# Editing a minibinder against an enamine/imine deaminase

The target is an enamine/imine deaminase from Actinomycetes.

Target sequence: MLSETFSAPGAPAPAARYSPVVRRGPLLAVSGQVPFVPGRLDGPVPGFREQARAVFTHLRELLGTAGAAVSDVLMVRIYLAREEDFAAMNELFDEVFGEVAPARTTIWVQLPGGLLIEADVLAVVGA

Starting binder: GAKEQFEEGYEYFRGKFEEAKEEGASNISLETVAAPFELFVAIAKNKYPEEYGEELEELLEKLEEFYDKKEKDVDKLEEILDLYEEELLN

The predicted pose of the binder on its target:
């Protein structure tokens, strides 16, 4: 079974050879998404809520390009730079995933360039 | 400069907004426009706080009002884009 790959319009080109989305049979994986701005403005990194909404929107959009929905999500992994962002992350996570309530792992790690959040998903299509 | 970046942003986000309207203006379609637009406005505010900070903060406040509703309002998002054009591009 060959893998299918997908990307979002306006996303930055990958720095290495990997795909934003890979589907193999019913399994679908979305690479870690970070906040990015399609309008080519660069500048100081904004606050956590703006970054998190962008990340969760990127995840949802990429799922859609592969024919999946938030309801297909099995597992979300969330990477946070700061402990104080956990409550806000949970609020925004519930807005997107609260009805689905997928499996979730949250860890705190160093993220580059002032990024405060990254997230990836694993989904099962057709379930 | 700032005006050029704001014009490019507007063209991009207004275009995506018109696409979302053609697709039926669902919550998901409107959020797909609004979230990266909010990030763009927030970056712009951090970059140009003295020159445009007040206008950009007003846009962020209205975007929070847009997000506070479960049902995303297409007219509210259009109002925000119109305000962006009026305040930043005139």
């Amino acid at each position: 079974m060959l893998s299918e790959t997908f990307s979002a319009p306006g996303a930055p080109a990958p720095a290495a050879r990997y795909s934003p989305v890979v589907r193999r049979g019913p399994l679908l994986a979305v690479s870690g998404q970070v906040p990015f701005v399609p309008g080519r403005l660069d500048g100081p990194v904004p606050g956590f809520r703006e970054q998190a909404r962008a990340v969760f929107t990127h995840l949802r959009e990429l799922l859609g390009t592969a024919g999946a929905a938030v309801s297909d999500v099995l597992m979300v992994r969330i990477y946070l730079a700061r402990e104080e962002d956990f409550a806000a992350m949970n609020e925004l996570f519930d807005e997107v995933f609260g009805e689905v309530a997928p499996a979730r792992t949250t860890i705190w790690v160093q993220l580059p360039g002032g990024l405060l959040i990254e997230a990836d998903v694993l989904a099962v299509v057709g379930a | 400069g700032a005006k050029e970046q704001f014009e490019e942003g507007y063209e991009y986000f207004r275009g995506k907004f018109e696409e979302a309207k053609e697709e039926g203006a669902s919550n998901i379609s409107l959020e797909t426009v609004a979230a990266p637009f909010e990030l763009f406005v927030a970056i712009a505010k951090n970059k140009y706080p003295e020159e445009y900070g007040e206008e950009l903060e007003e846009l962020l406040e209205k975007l929070e009002e847009f997000y506070d509703k479960k049902e995303k309002d297409v007219d509210k998002l259009e109002e925000i884009l119109d305000l962006y054009e009026e305040e930043l591009l005139n």

All structures and outcomes here are computed from predicted interfaces, not measured.

## 1. E38L

Binder E38, on helix 2, lies against target E50 and forms a salt bridge with target R53. The candidate comes out behind the starting design, our initial reference, in the prediction. It has no reliable placement on the target. Leucine cannot keep the salt bridge, though that may not be the whole explanation.

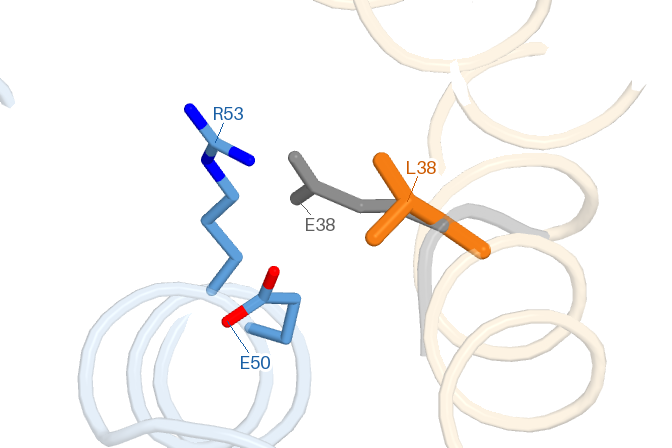
E38L beside target E50 and R53, with the old side chain gray, the new one orange and target residues blue. Here and below, any dashes link polar atoms that lie close in one sampled model; the text follows the consensus of the predictions, so the two can differ.

## 2. L39S/A42H/N46S

On helix 2, L39 nestles among target P35, F36, V37, P46, E50 and A54. A42 touches target P46 and E50, and N46 meets target P44. The prediction puts this candidate far behind, with its position uncertain. Serine probably leaves a greasy pocket empty, while histidine may crowd its rim.

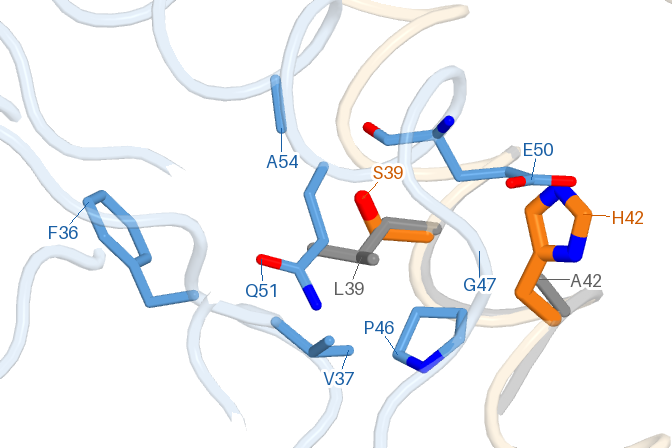
L39S/A42H overlaid on the reference pose, near target F36, V37, P46 and E50.

## 3. Q5I/E8Y/F40L

On helix 1, Q5 touches target L41 and E8 grazes target G39 and R40. F40 covers target V37 and L41. This candidate comes out far behind. No dependable pose emerges, but losing an aromatic ring against the target's hydrophobic loop residues could contribute.

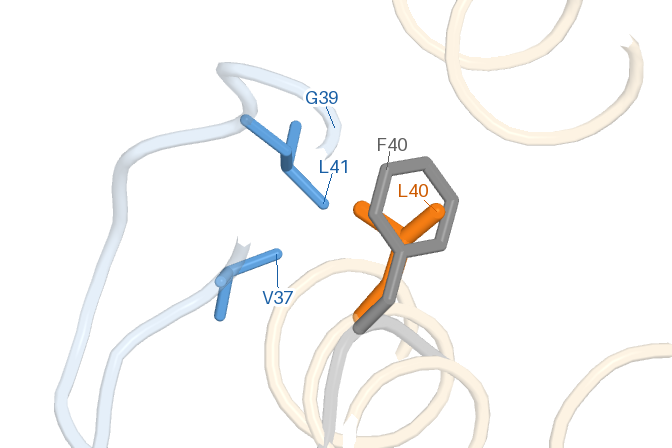
F40L overlaid on the reference pose, near target V37, G39 and L41.

## 4. E8M/F13W/E38N

Binder E8 skims target G39 and R40, F13 rests on target P38, and E38 pairs with target R53. In the prediction, the candidate falls far behind and cannot be placed reliably. Tryptophan's bulk or the lost acidic groups might be responsible.

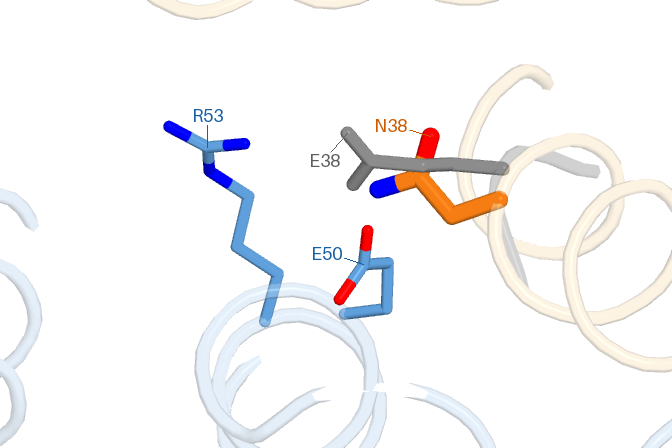
E38N overlaid on the reference pose, near target E50 and R53.

## 5. E31F/E38D/A42G

Binder E31 and E38 form salt bridges with target R60 and R53 respectively, while A42 touches target P46 and E50. The candidate comes out about level, so the reference stays.

F31 gives up its bridge and lies against target R53 and E95. D38 keeps its bridge but sits near the like-charged target E50, and G42 only brushes the target. Gains and losses may cancel.

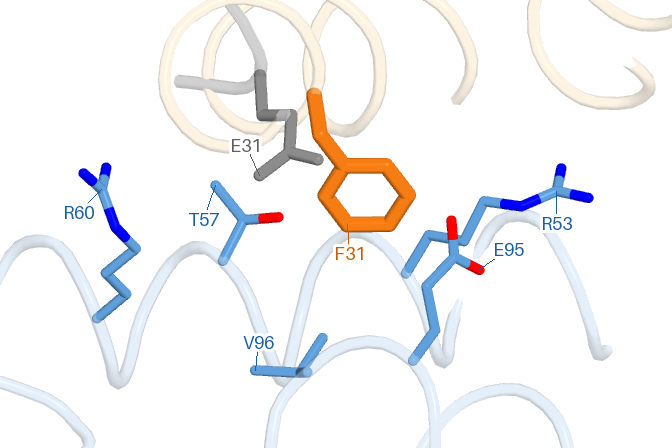
E31F with target R53, R60 and E95.

## 6. I28E/E38M

Binder I28 leans on target R60, and E38 contacts target E50 and R53. This pair comes out far ahead in the prediction and becomes the reference.

E28 still lies against target R60, where a negative charge should be welcome. M38 only grazes target R53, but removes an acid from beside target E50. Since leucine there fared poorly, removing that charge seems insufficient alone, and neither edit can be credited separately. Binder E8, Y12 and L39 also gain contact with target G39, F36 and Q51 respectively, though L39 loses target F36.

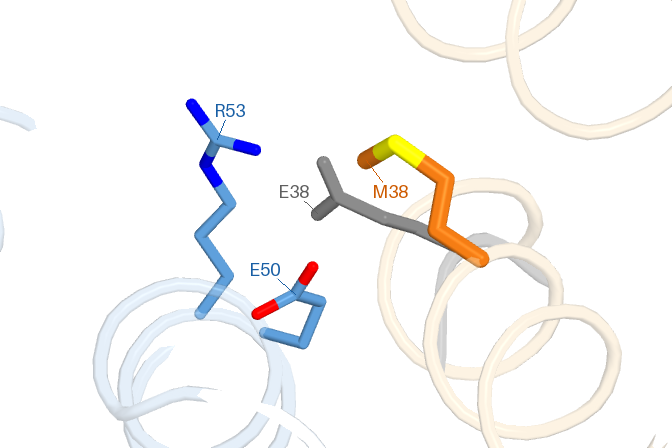
E38M beside target E50 and R53.

## 7. Q5S/F40E/I43R

Binder Q5 now hydrogen-bonds to the backbone of target R40 and touches target L41. F40 covers target V37, P38 and L41, while I43 meets target V37, L41, G43 and P46. The candidate lands far behind.

All the new side chains engage target R40, S5 and R43 through hydrogen bonds and E40 through a salt bridge. However, the hydrophobic packing disappears, and binder Y12 and F13 lose target F36 and P38. Exposed polar links probably cannot replace that buried surface.

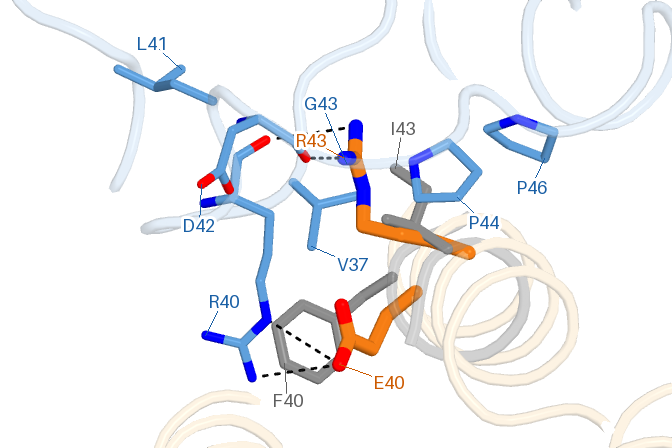
I43R and F40E with target V37, R40, L41 and D42.

## 8. L39Y/F40Y/Y67W

Binder L39 occupies the pocket around target P35, V37 and P46. F40 covers target V37, P38 and L41, and Y67, on helix 3, rests on target R53. The prediction places this candidate ahead, and all three edits carry forward.

Y39 retains leucine's contacts and adds target F36, while Y40 keeps the same partners. W67 stays on target R53 and adds a hydrogen bond to target E95. Fuller packing and the new bond plausibly both help.

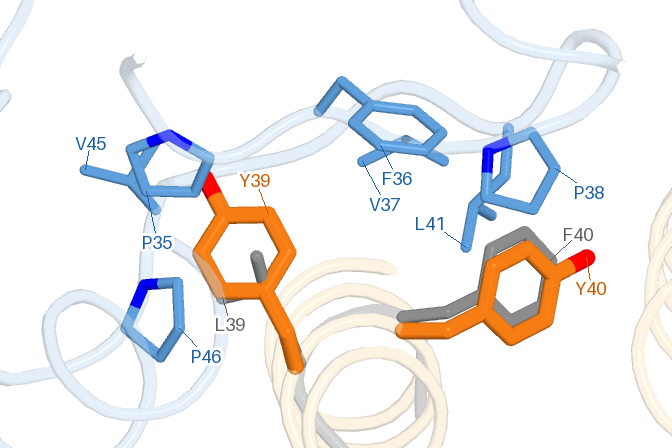
L39Y and F40Y with target P35, F36, V37, P38 and L41.

## 9. E8W/Y12A/E64Y

Binder E8 now makes a salt bridge and a backbone hydrogen bond with target R40. Y12 covers target G10, F36 and P38, and E64 pairs with target R53, close to target E50. The candidate comes out far behind, without a trustworthy pose. Removing Y12's ring along with the acids likely weakens the hold on both loop and helix.

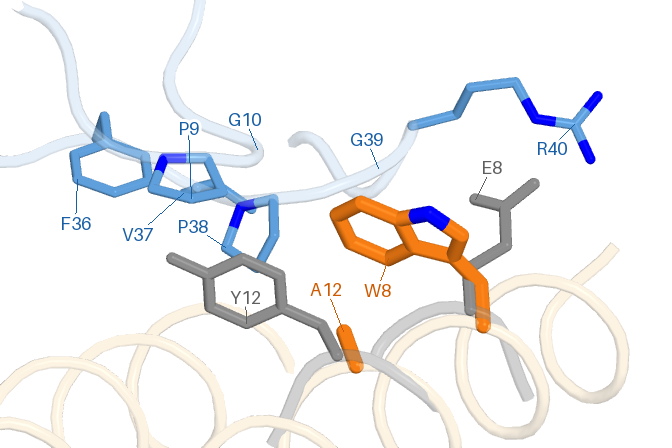
E8W/Y12A overlaid on the reference pose, near target G10, F36, P38 and R40.

## 10. E28S/Y39L/W67I

Binder E28 contacts target R60, Y39 fills the pocket by target F36, and W67 engages target R53 and E95. This combination trails far behind in the prediction. Its placement is uncertain, but every edit shrinks a contacting side chain, so lost packing is a reasonable guess.

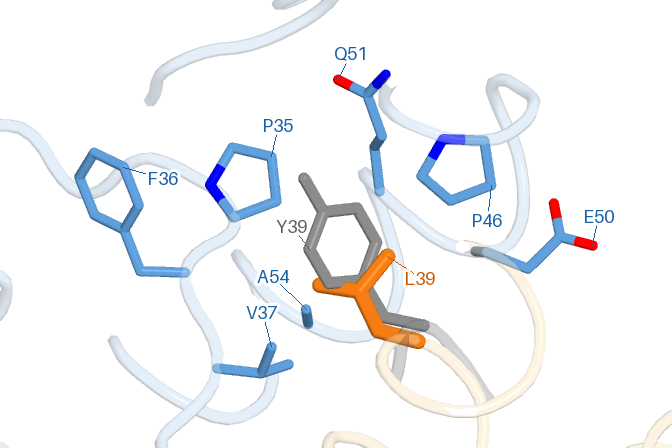
Y39L among target P35, F36, V37 and P46.

## 11. E8Q/F13W

Binder E8 pairs with target R40, and F13 sits on target P38. The candidate comes out far behind, with no convincing pose. Glutamine cannot form the salt bridge, and tryptophan may be too large. F13W also appeared in candidate 4, but there too E8 changed, so the causes remain entangled.

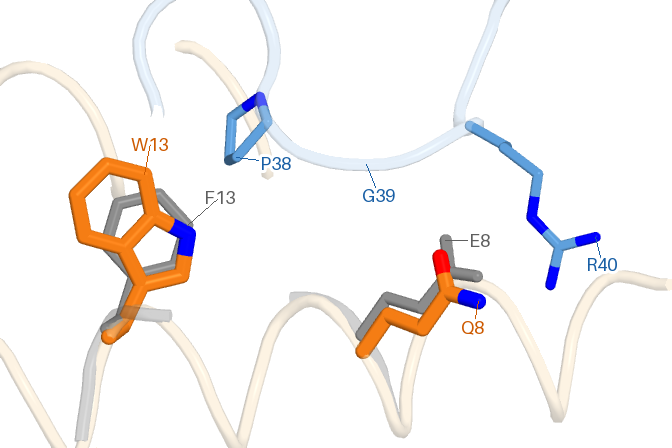
F13W/E8Q overlaid on the reference pose, near target P38, G39 and R40.

## 12. E31K/A44V/N46Q

Binder E31 pairs with target R60, A44 brushes target L41, and N46 hydrogen-bonds to the backbone of target P44. The prediction leaves this candidate far behind and its position unresolved. Lysine may repel target R60, and the longer glutamine may miss the backbone bond.

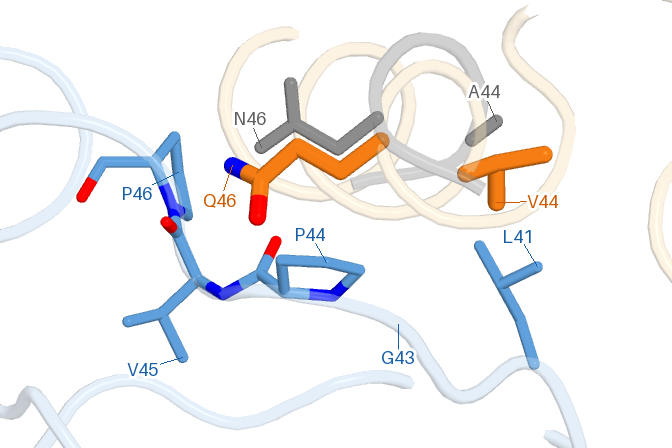
N46Q/A44V overlaid on the reference pose, near target L41, P44 and V45.

## 13. K16I/Y40I/E64D

Binder K16 and E64 form salt bridges with target E61 and R53 respectively, and Y40 covers target V37, P38 and L41. This candidate falls far behind, lacking a reliable pose. As with leucine and glutamate, a non-aromatic residue at binder position 40 accompanies a large setback, though other edits always share the blame.

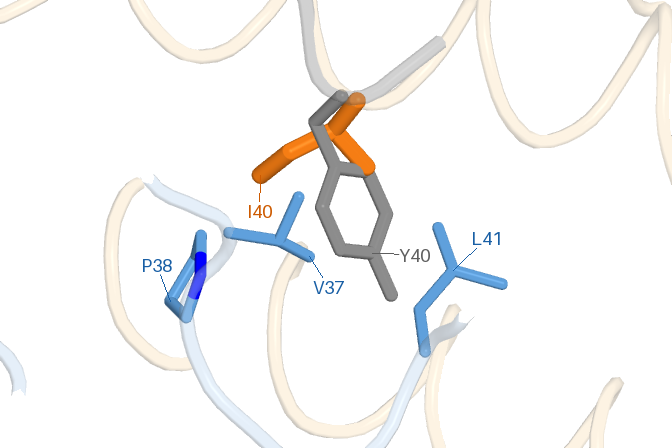
Y40I overlaid on the reference pose, near target V37, P38 and L41.

## 14. Y39L/E64D

Binder Y39 reaches target F36 within its pocket, and E64 pairs with target R53. The candidate comes out behind in the prediction. L39 keeps the other pocket contacts but loses target F36, and the shorter D64 scarcely reaches target R53. Reduced reach at either position could explain the decline.

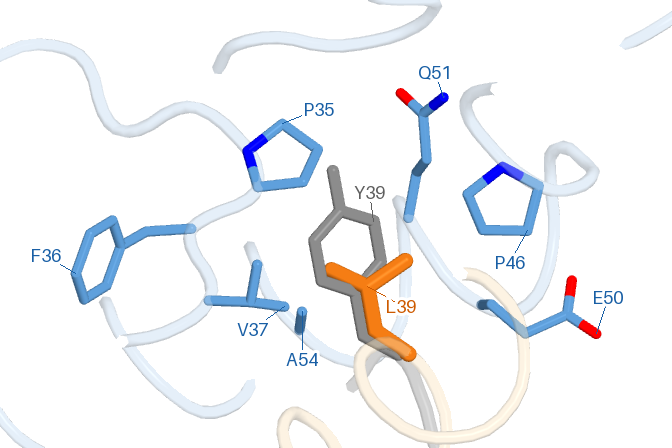
Y39L among target F36, V37, P46 and Q51.

## 15. I43V

Binder I43 now touches target L41, G43 and P46. The candidate comes out ahead and becomes the reference.

V43 keeps those contacts and adds target V37. Nearby, binder A44 settles against target L41, and N46 gains a hydrogen bond to the backbone of target V45. Valine is branched and hydrophobic like isoleucine but one carbon smaller, which probably lets helix 2 sit closer to the loop.

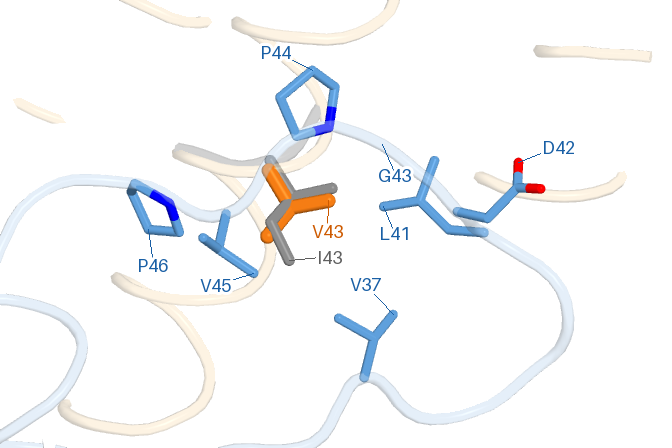
I43V with target V37, L41, G43 and P46.

## 16. M38P

Binder M38 now lies against target R53. In the prediction, this edit falls far behind, and the binder cannot be placed with confidence. Proline lacks the backbone NH that a helix needs, so it probably distorts helix 2 right beside Y39.

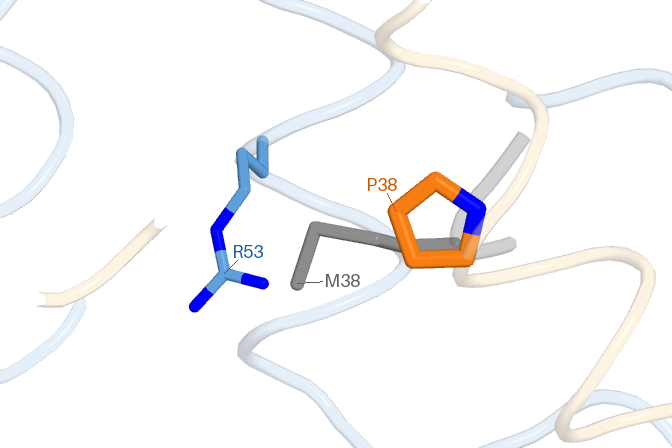
M38P overlaid on the reference pose, near target R53.

## 17. K16Y/E31V/W67T

Binder K16 pairs with target E61, E31 pairs with target R60, and W67 contacts target R53 and E95. The candidate finishes far behind, with its pose in doubt. Candidate 5 lost the E31 bridge without an overall cost, so the other edits, or valine itself, may matter more.

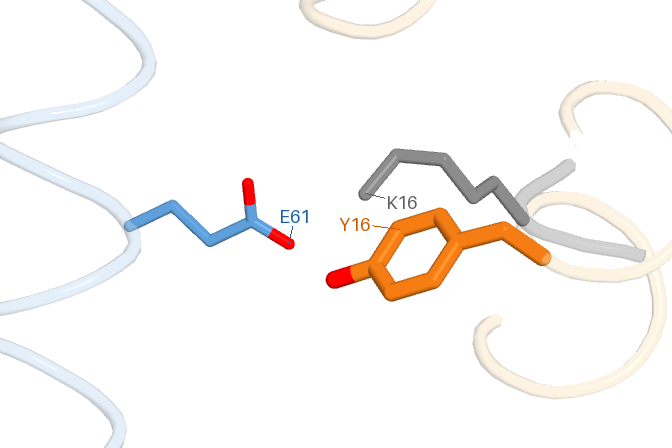
K16Y overlaid on the reference pose, near target E61.

## 18. F13A/Y39F/A42T

Binder F13 rests on target P38, Y39 fills the pocket, and A42 touches target P46 and E50. The prediction puts this candidate far behind, without a dependable pose. Alanine may uncover target P38, and threonine may crowd target P46. The role of Y39's hydroxyl cannot be separated out.

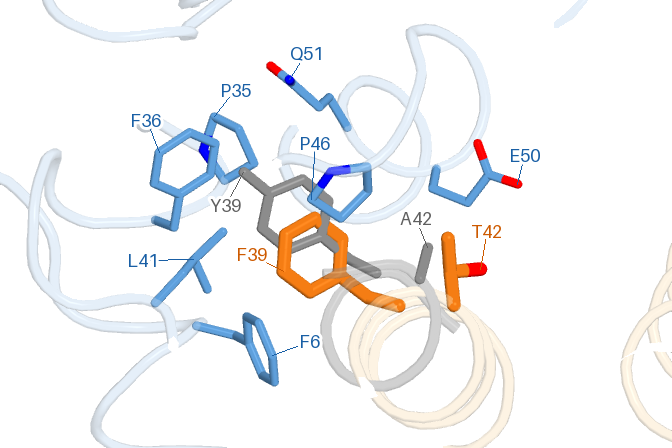
Y39F/A42T near target F36, P46, E50 and Q51.

## The overall best design

Candidate 15 is the best, carrying I28E/E38M/L39Y/F40Y/I43V/Y67W. It comes out far ahead of the start in the prediction, with a confidently modelled interface in which binder E28 also forms a salt bridge with target R60.

Final binder: GAKEQFEEGYEYFRGKFEEAKEEGASNESLETVAAPFMYYVAVAKNKYPEEYGEELEELLEKLEEFWDKKEKDVDKLEEILDLYEEELLN

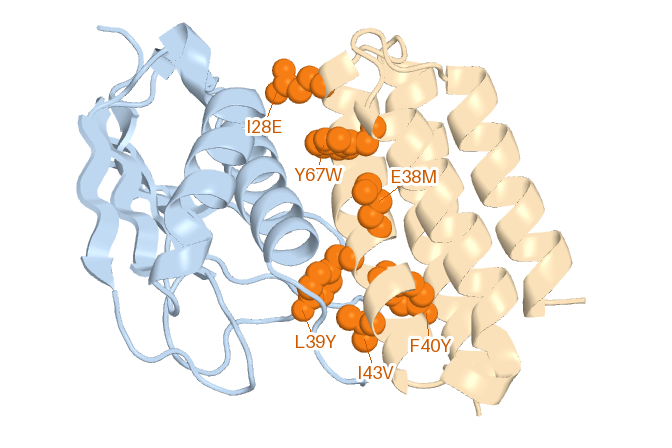
The final complex, with the target pale blue, the binder pale orange and side chains that differ from the start as orange spheres.

## What this target wants

The predictions favor hydrophobic and aromatic cover for the target loop from P35 to P46. Binder Y39 fills the pocket, Y40 lies across target V37, P38 and L41, and Y12 and F13 cover target P38. Compact residues suit the close approach beside them: alanine at binder position 42 and valine at 43, the only improvement traced to a single edit.

Around this core, the favored design matches the target's charges. Binder E4 and E8 meet target R40, E28 and E31 meet target R60, and E64 meets target R53, while binder K16 and K47 pair with target E61 and D42. Binder N46 holds the loop backbone, and M38 and W67 lie against target R53, with W67 also bonding to target E95.

The predictions argue against proline within helix 2. Less firmly, because these edits came in groups, they disfavor shrinking the aromatic residues, putting charges at binder positions 40 and 43, enlarging F13 or A42, and removing the charge of E8.